Nanobody Recognition of a Double-Psi Beta-Barrel Domain

The target is an RlpA-like protein double-psi beta-barrel domain-containing protein from the fungus Hymenoscyphus; the sequence shown may be one domain of it. The binder is a nanobody, a single antibody domain that reaches its target mainly through three loops, CDR1, CDR2 and CDR3. Both chains are numbered sequentially from their first residue, so the binder's numbers do not follow an antibody scheme.

Target sequence: MQFPECILATLALSLPLASAFSGKATFYEPNGLGSCGQQLTADSGTVALSRSHDGNCGRTVRVNLNGRSVTAKVADACSGCVSDGIDLTKSKFLELGGNTGTASLSVSWDFV
Starting binder sequence: EVQLVESGGGLVQPGGSLRLSCVGSGRISGFYILGWYRQAPGQEPEFLARINGFDETKYADSVKGRFTISRDLAKSTVYLQMDYLKPEDTAVYYCNAFSGAYKENAWGQGTQVTVSS

Modelled complex:
């Protein structure tokens, strides 16, 4: 790391990467109007967030598990999610390594 | 449930403009569908405009091109800009905030708009 770029790289270590969320990821199969106002399906590639993360419609999250990473668009509210829990449309949950017999996955995620 | 308060109504001449505001007591987030309705005496309520969490809008044909809905989530506020007002726009105007996920369907108390010479 060269002197001119050291400052920005060391400032980049500050807090942004340490702000990743950890929570349970579940799946659901929406069939109807989501809370952000668009029609959703199990294949929409979207995520529902808890009230702790409301107001983020249209943002993209990256979800990480065991070296796998998926992205999903925020398009719904999850009234049953606790804190940093998320509810992925089924297609994204499967892509992350879940299956229909999996109750939840412990993931890290953040906005990108 | 969020409580809504409309303001900005009043008396205006035909061809004039008004801007209505609706402030929420709690945080109005992108997980709400926000709208404006009106009701004239003896008439059924009329949908005017709505805006969703993606900033996608829909307008009733009777106001399209004259009315503009917008929001400022940082201020928990939704607006209705009304241009080229006509006497038939005279009504009580109501804002609405709906969330199926939160089981909320909040309405304001209304603000009177009167368009007359």
């Amino acid at each position: 790391m060269q002197f001119p770029e050291c400052i920005l790289a060391t400032l980049a270590l500050s807090l942004p990467l340490a702000s990743a969320f950890s929570g349970k990821a579940t799946f659901y199969e929406p069939n109807g109007l989501g809370s952000c106002g668009q029609q959703l399906t199990a294949d929409s590639g979207t995520v529902a967030l808890s009230r702790s993360h409301d107001g983020n419609c249209g943002r993209t999250v990256r979800v990480n598990l065991n070296g796998r990473s998926v992205t999903a668009k925020v398009a719904d509210a999850c009234s049953g999610c606790v804190s940093d829990g998320i509810d992925l449309t089924k297609s994204k949950f499967l892509e992350l390594g879940g299956n229909t017999g999996t109750a939840s996955l412990s993931v890290s995620w953040d906005f990108v | 449930e969020v409580q809504l308060v409309e303001s900005g109504g009043g008396l205006v001449q035909p061809g004039g403009s008004l801007r209505l505001s609706c402030v929420g007591s709690g945080r109005i987030s992108g997980f709400y569908i926000l709208g404006w309705y009106r009701q004239a005496p003896g008439q059924e309520p009329e949908f005017l405009a709505r805006i969703n969490g993606f900033d996608e809008t829909k307008y009733a044909d009777s106001v399209k091109g004259r009315f503009t809905i917008s929001r400022d989530l940082a201020k928990s506020t939704v607006y209705l800009q009304m241009d080229y007002l006509k006497p038939e726009d005279t009504a009580v105007y109501y804002c609405n905030a709906f969330s199926g996920a939160y089981k909320e369907n909040a309405w304001g108390q209304g603000t009177q708009v009167t368009v007359s010479s």

All the structures and outcomes here are computed predictions; no experiment has tested them.

In the starting model, CDR1 and CDR2 supply most of the contacts. Binder Phe31 in CDR1 lies among target Ser35, Cys36, Leu49, Asp54, Cys57, Val74, Asp76 and Ala77, while Arg27 forms a salt bridge with target Asp54. In CDR2, Phe54 packs against a second patch that includes target Cys36, Gln38, Cys57 and Lys73, Asn52 packs on Cys36 and Gly37, and the backbone of Gly53 hydrogen-bonds to that of Cys36. CDR3 contributes Tyr102, against target Arg51 and Ala77, and Glu104, in a salt bridge with Arg51. Each round below swaps one or two binder residues in the best design so far.

Round 1. The swaps are G30S and F31E, neighbors in CDR1. Gly30 makes only slight contact with the target, near Ser35, Cys36, Gly55 and Cys57, whereas Phe31 has the broad packing described above. The pair is predicted to be severely damaging, so the starting design stays in place. The model no longer places either new residue reliably. A likely reason is that Glu31 brings negative charge to a mostly nonpolar site that also holds target Asp54 and Asp76, though the pair leaves the share of G30S unknown.

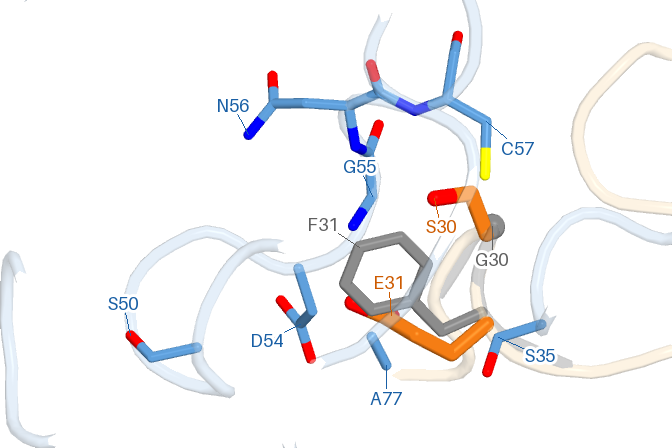
Close-up of G30S and F31E, with the old side chains gray, the new ones orange and target residues, including Ser35, Asp54, Cys57 and Ala77, blue. Dashes in these pictures mark polar contacts in a single prediction; only those that persist from model to model count as bonds in the text.

Round 2. Two CDR2 positions change together: N52I and E56T. Asn52 packs on target Cys36 and Gly37, and Glu56 hydrogen-bonds to target Gln38. Computed binding goes down sharply, and the best design so far is kept. Neither new side chain has a dependable position in the model. Both swaps remove polar groups, which may matter here, but this round cannot say which one does the harm.

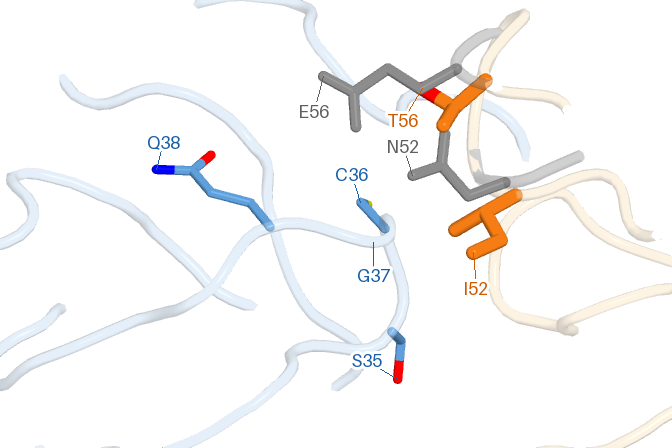
Close-up of N52I and E56T beside target Ser35, Cys36, Gly37 and Gln38.

Round 3. The swaps are R27Y in CDR1 and A101R in CDR3. Arg27 packs on target Asp54 and forms a salt bridge with it; Ala101 only grazes Ser35, Ala77 and Ser79. Together the swaps are expected to enhance affinity, and the double variant becomes the best design so far. Tyr27 keeps just a light touch on Asp54, while Arg101 packs on target Asp76 and Ala77 and forms a salt bridge with Asp76. The new charge pairing plausibly helps, but the two swaps are not separated here.

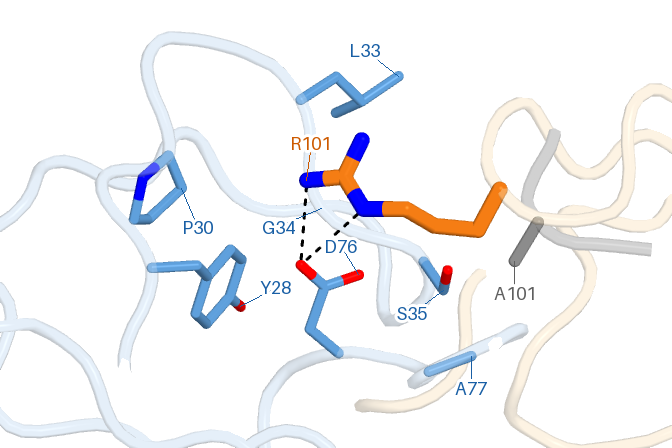
Close-up of A101R near target Tyr28, Leu33, Ser35, Asp76 and Ala77.

Round 4. S99N changes a CDR3 residue whose serine makes only slight contact with target Ser35. Predicted binding is improved, and Asn99 is carried forward. It now packs on Ser35 and hydrogen-bonds to it, probably because its longer, polar side chain offers more to a polar partner. Nearby, Phe98 gains packing on target Leu33, and Arg101 shifts: it loses its salt bridge with Asp76 but packs on Tyr28, and its backbone bonds to that of Leu33.

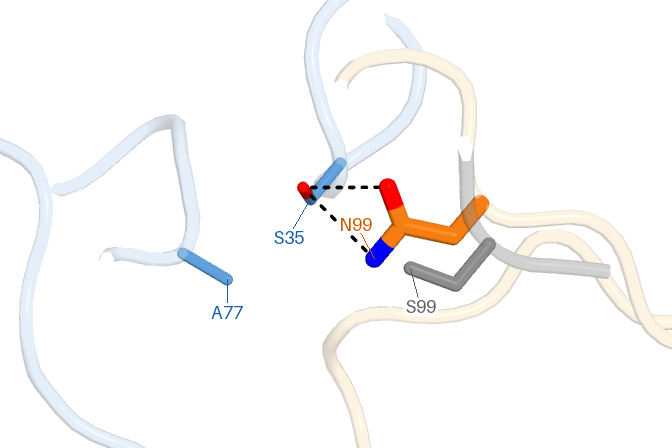
Close-up of S99N, with target Ser35 and Ala77.

Round 5. R101Y replaces the arginine brought in by round 3. In the current model Arg101 packs on target Tyr28 and Asp76, forms a salt bridge with Asp87, and hydrogen-bonds through its side chain to the backbone of Ala77 and through its own backbone to that of Leu33. The swap is predicted to be highly damaging, so Arg101 stays. Tyrosine at this position has no reliable placement. It lacks the positive charge that pairs with the target's acidic residues, which likely accounts for part of the loss.

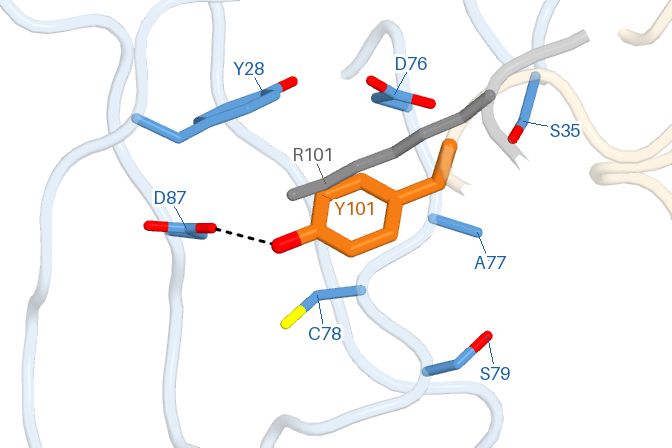
Close-up of R101Y, with target Tyr28, Asp76, Ala77 and Asp87 among the residues drawn.

Round 6. G100F puts a large aromatic ring where a glycine lies lightly against target Leu33, Gly34 and Ser35. The swap is expected to reduce affinity, and Gly100 is retained. Phe100 finds no lasting contact of its own, and its neighbors Phe98, Asn99 and Arg101 lose their packing on Leu33, Ser35 and Tyr28. The bulk of the ring probably disturbs this stretch of CDR3, although Arg101 does regain its salt bridge with Asp76.

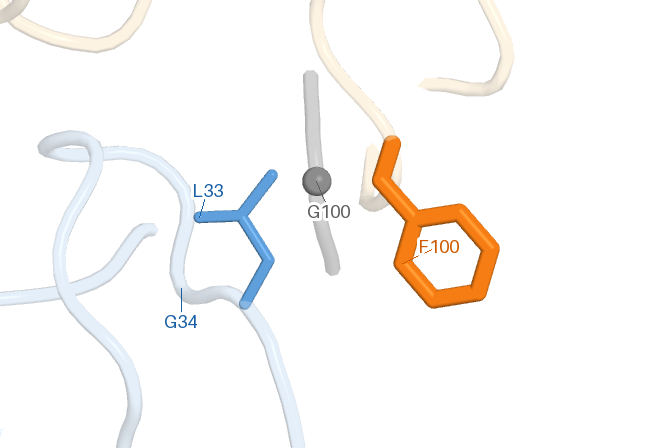
Close-up of G100F beside target Leu33 and Gly34.

Round 7. N52L returns to CDR2, where Asn52 now packs on target Gly37. Computed binding drops steeply, and the asparagine remains. Leu52 still packs on Gly37, so lost contact at this position does not explain the result; the one recorded loss is the backbone bond between Arg101 and target Leu33. Replacing a polar amide with a purely nonpolar side chain may be the cost.

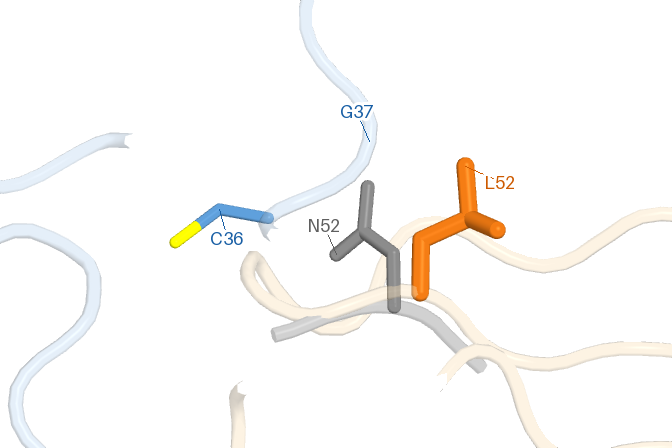
Close-up of N52L, with target Cys36 and Gly37.

Round 8. S29N alters CDR1 at a serine that only brushes target Asp54. Predicted binding is essentially unchanged, so the best design so far stands. Yet the model shows new hydrogen bonds from the backbone of Asn29 to target Asp54 and to the backbone of Gly55. A longer list of contacts need not mean stronger predicted binding, and nothing in these contacts explains why the gain is missing.

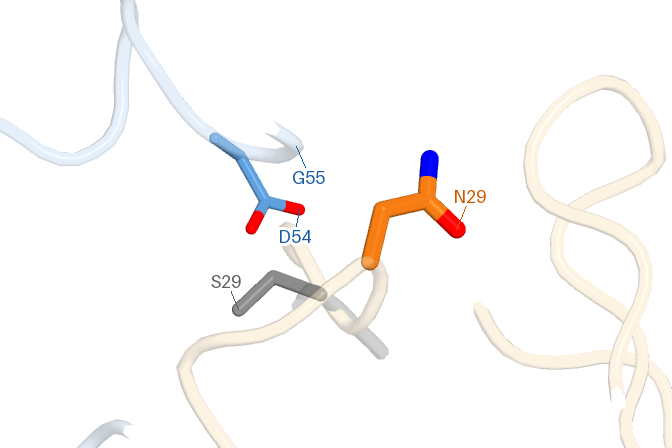
Close-up of S29N near target Asp54 and Gly55.

Round 9. Y27F removes only the hydroxyl of Tyr27, a CDR1 residue without a steady contact in the current model. The swap is predicted to be tolerated, with no meaningful change, and Tyr27 is kept. Phe27 lies lightly against target Arg51 and Asp54. The hydroxyl therefore seems to contribute little, as expected for a group with no steady partner.

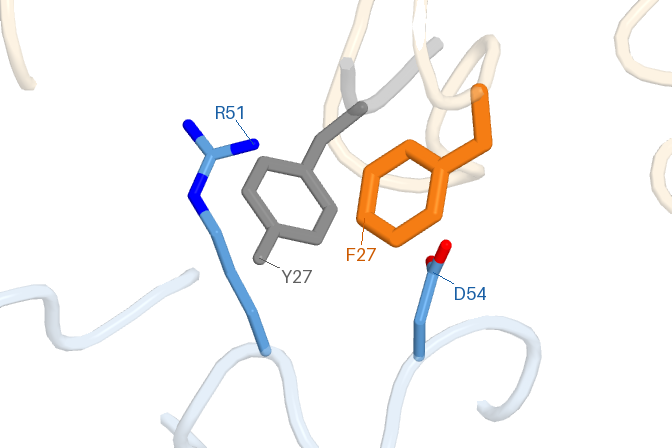
Close-up of Y27F, with target Arg51 and Asp54.

Round 10. R101A cuts the CDR3 arginine back to the starting alanine, removing the side chain that reaches target Tyr28, Asp76, Ala77 and Asp87. Computed binding goes down, and Arg101 stays in the best design so far. Ala101 packs on Ala77, and its backbone hydrogen-bonds to Ser79, but the salt bridge with Asp87 is gone. Because this swap stands alone, it supports a real share for Arg101 in the predicted gain of round 3, most likely through its charge.

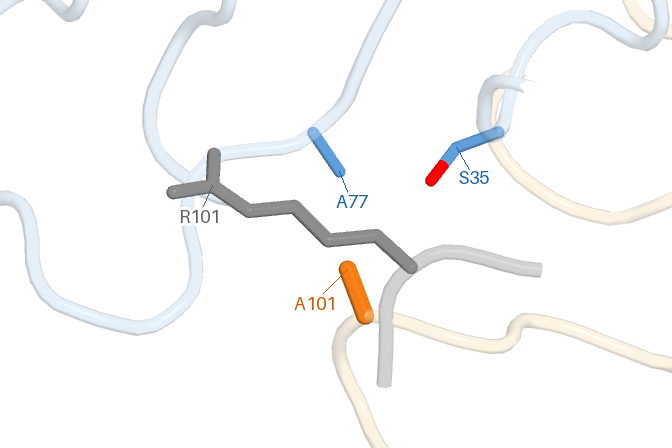
Close-up of R101A, with target Ser35 and Ala77.

Round 11. F31I tests the center of CDR1, where Phe31 packs on target Ser35, Cys36, Leu49, Asp54, Cys57, Asp76 and Ala77. The outcome is level with the best design so far, which is left as it is. Ile31 keeps packing on Ser35, Asp54 and Ala77 only. Since a smaller nonpolar side chain is tolerated, the site appears to need hydrophobic character more than an aromatic ring.

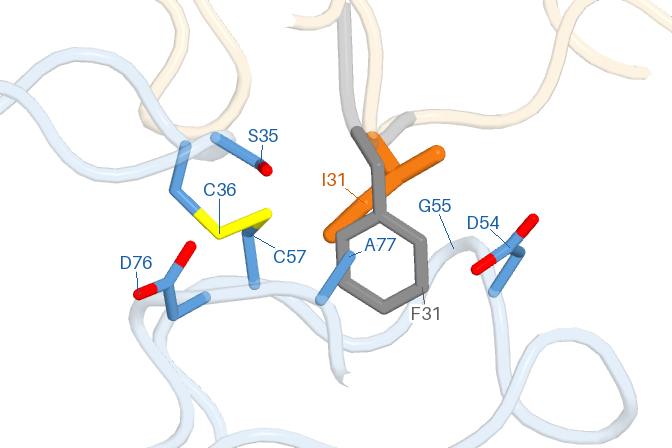
Close-up of F31I, with target Ser35, Cys36, Asp54, Cys57 and Ala77 among the residues drawn.

Round 12. The swaps are I33T in CDR1 and N99S in CDR3. Ile33 packs on target Leu33 and Gly37; Asn99 packs on and hydrogen-bonds to Ser35. The pair is predicted to be strongly damaging and is not carried forward. Thr33 holds no steady contact, and Ser99 merely grazes Ser35. Threonine is smaller and more polar than isoleucine, which may weaken the nonpolar packing, but the two losses cannot be told apart.

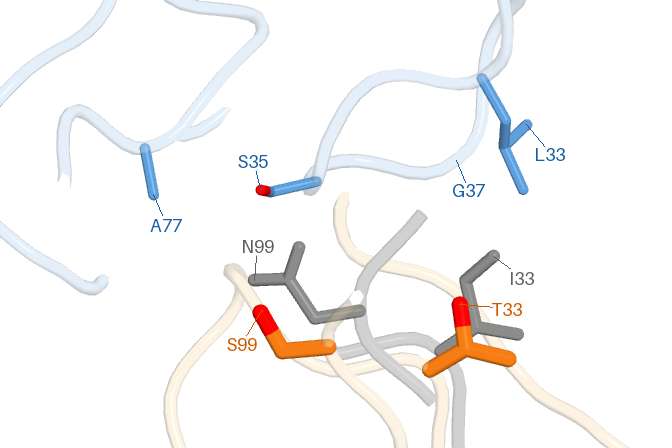
Close-up of I33T and N99S, with target Leu33, Ser35, Gly37 and Ala77.

Round 13. I33P and G100A come together. Ile33 packs on target Leu33 and Gly37, and Gly100 lies lightly along Leu33, Gly34 and Ser35. Predicted binding is greatly reduced, so both original residues remain. Neither replacement settles into a trustworthy position. Proline restricts the backbone and could disturb CDR1, but the share of G100A is unresolved.

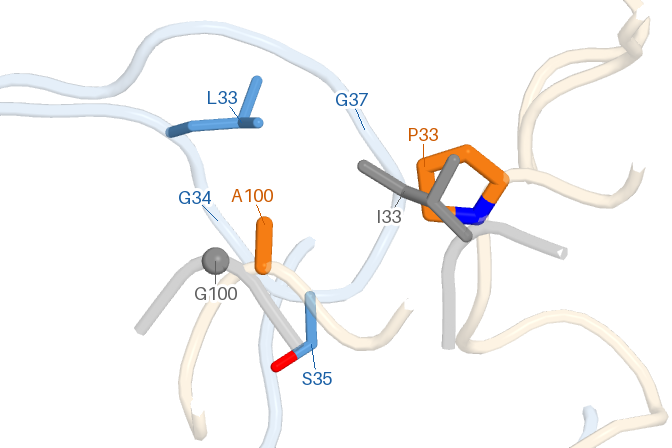
Close-up of I33P and G100A, with target Leu33, Gly34, Ser35 and Gly37.

Round 14. N52M in CDR2 is paired with F98E in CDR3. Asn52 packs on target Gly37, and Phe98 packs on Leu33. The double swap is expected to reduce affinity by a large margin, and the best design so far is unchanged. Met52 still packs on Gly37, whereas Glu98 has no steady contact. A charged side chain is a poor match for nonpolar Leu33, but the pair does not show how much of the drop that causes.

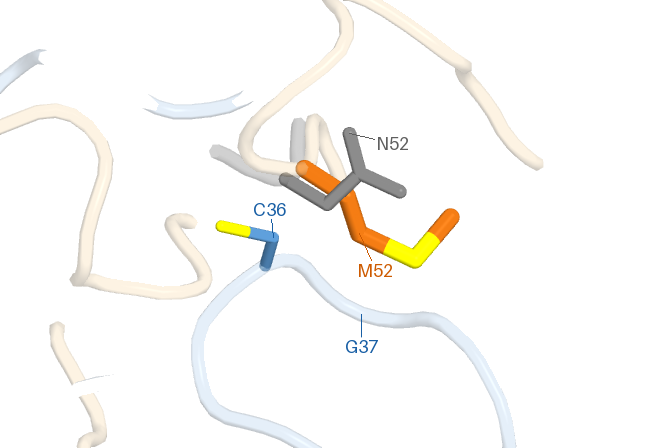
Close-up of N52M, with target Cys36 and Gly37.

Round 15. S29L places a larger, nonpolar side chain at the CDR1 position that only brushes target Asp54. The swap is predicted to be advantageous, and Leu29 enters the best design so far. Leu29 itself still makes only slight contact with Asp54. Around it, Ile28 now packs on Asp54, and the backbone of Phe31 hydrogen-bonds to the same residue. The benefit may therefore be indirect, through the neighboring loop.

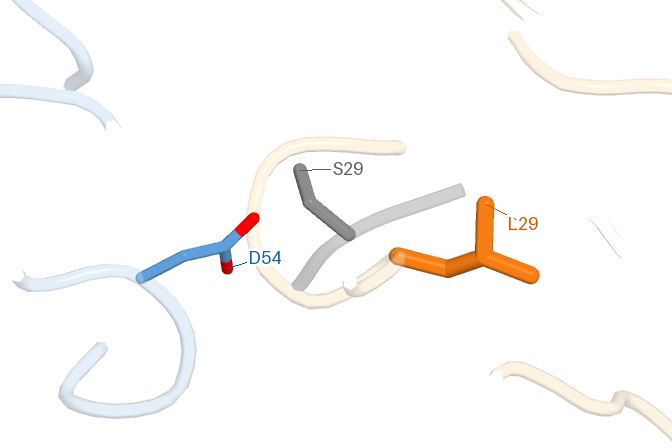
Close-up of S29L beside target Asp54.

Round 16. G53K changes the CDR2 glycine whose backbone hydrogen-bonds to that of target Cys36. Computed binding falls heavily, and Gly53 stays. The model gives Lys53 no dependable placement. A long, charged side chain probably fits poorly where the backbone itself meets the target.

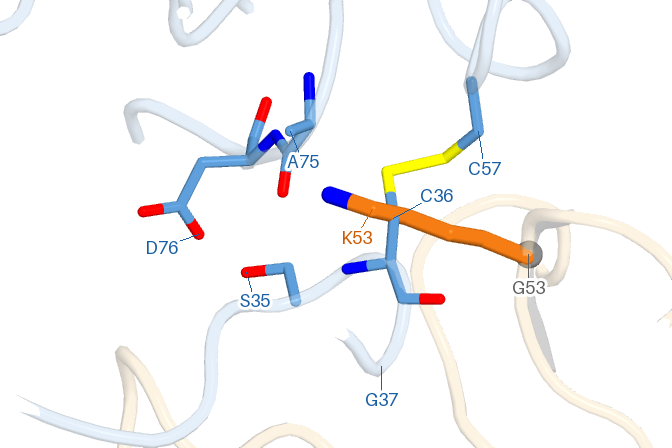
Close-up of G53K, with target Cys36, Gly37, Cys57 and Asp76 among the residues drawn.

Round 17. G53Y tries an aromatic side chain at the same glycine, again in place of the close backbone contact with Cys36. This too is predicted to be very damaging, and the glycine is kept. Tyr53 does make contacts, packing on target Gly55 and Cys57 and hydrogen-bonding to the backbone of Gly55. Meanwhile Phe54 loses its packing on Lys73 and Ala75, and Asn99 loses its packing on Ser35. The added bulk seems to cost more than its own contacts return.

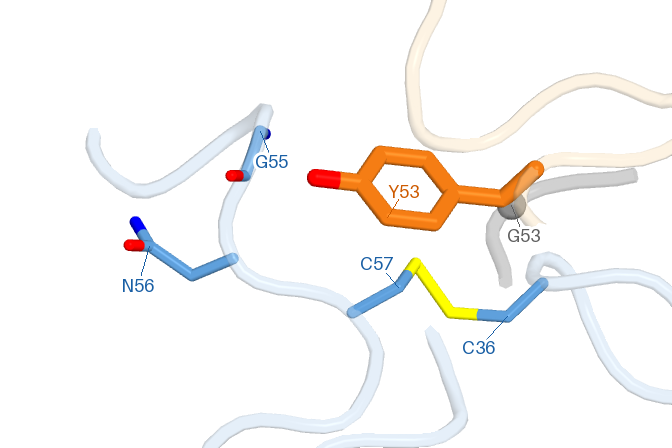
Close-up of G53Y, with target Cys36, Gly55, Asn56 and Cys57.

Round 18. N52I repeats one half of round 2 on its own, again replacing the asparagine that packs on target Gly37. Predicted binding is much reduced, and Asn52 stays. Ile52 still packs on Gly37, so the contacts do not account for the drop; loss of the polar amide remains a possible reason. In this later design the swap is harmful without E56T, which leaves the effect of E56T itself open.

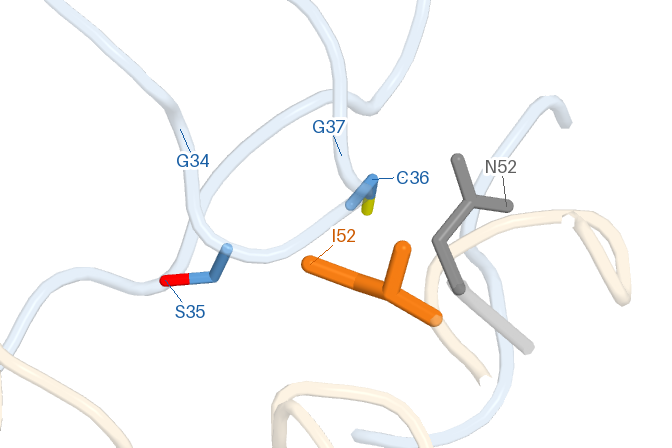
Close-up of N52I, with target Gly34, Ser35, Cys36 and Gly37.

The best design overall is the one reached in round 15. It differs from the start by R27Y, S29L, S99N and A101R, and its predicted binding is far better than that of the starting design.

Final binder sequence: EVQLVESGGGLVQPGGSLRLSCVGSGYILGFYILGWYRQAPGQEPEFLARINGFDETKYADSVKGRFTISRDLAKSTVYLQMDYLKPEDTAVYYCNAFNGRYKENAWGQGTQVTVSS

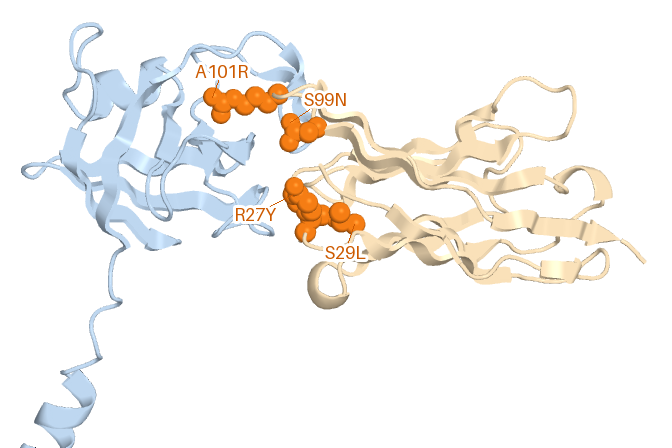
The whole final complex, with the target pale blue, the binder pale orange and the side chains that differ from the start shown as orange spheres.

What does this target want from a binder? At position 31 the predictions favor a nonpolar side chain: phenylalanine and isoleucine score alike, while the pair containing glutamate fares badly. Position 33 appears to want a nonpolar residue against target Leu33 and Gly37, though both of its swaps came with a partner. Position 29 gains from leucine but not from asparagine, and position 27 accepts either tyrosine or phenylalanine.

In CDR2, asparagine at 52 and glycine at 53 are the residues to keep. Isoleucine and leucine each do harm alone at 52, methionine does so in a pair, and no polar alternative has been tried. At 53, both lysine and tyrosine are strongly unfavorable. Phe54 fills its patch throughout but is never tested.

In CDR3, the predictions favor arginine at 101, near target Asp76 and Asp87, over alanine or tyrosine, and asparagine at 99, facing Ser35, over serine. Glycine at 100 is preferred to phenylalanine, with alanine unresolved. An aromatic residue at 98 suits Leu33, but its one swap was paired.

The things to avoid are negative charge in the nonpolar site around position 31, nonpolar replacements for Asn52, and bulky side chains at Gly53 or Gly100.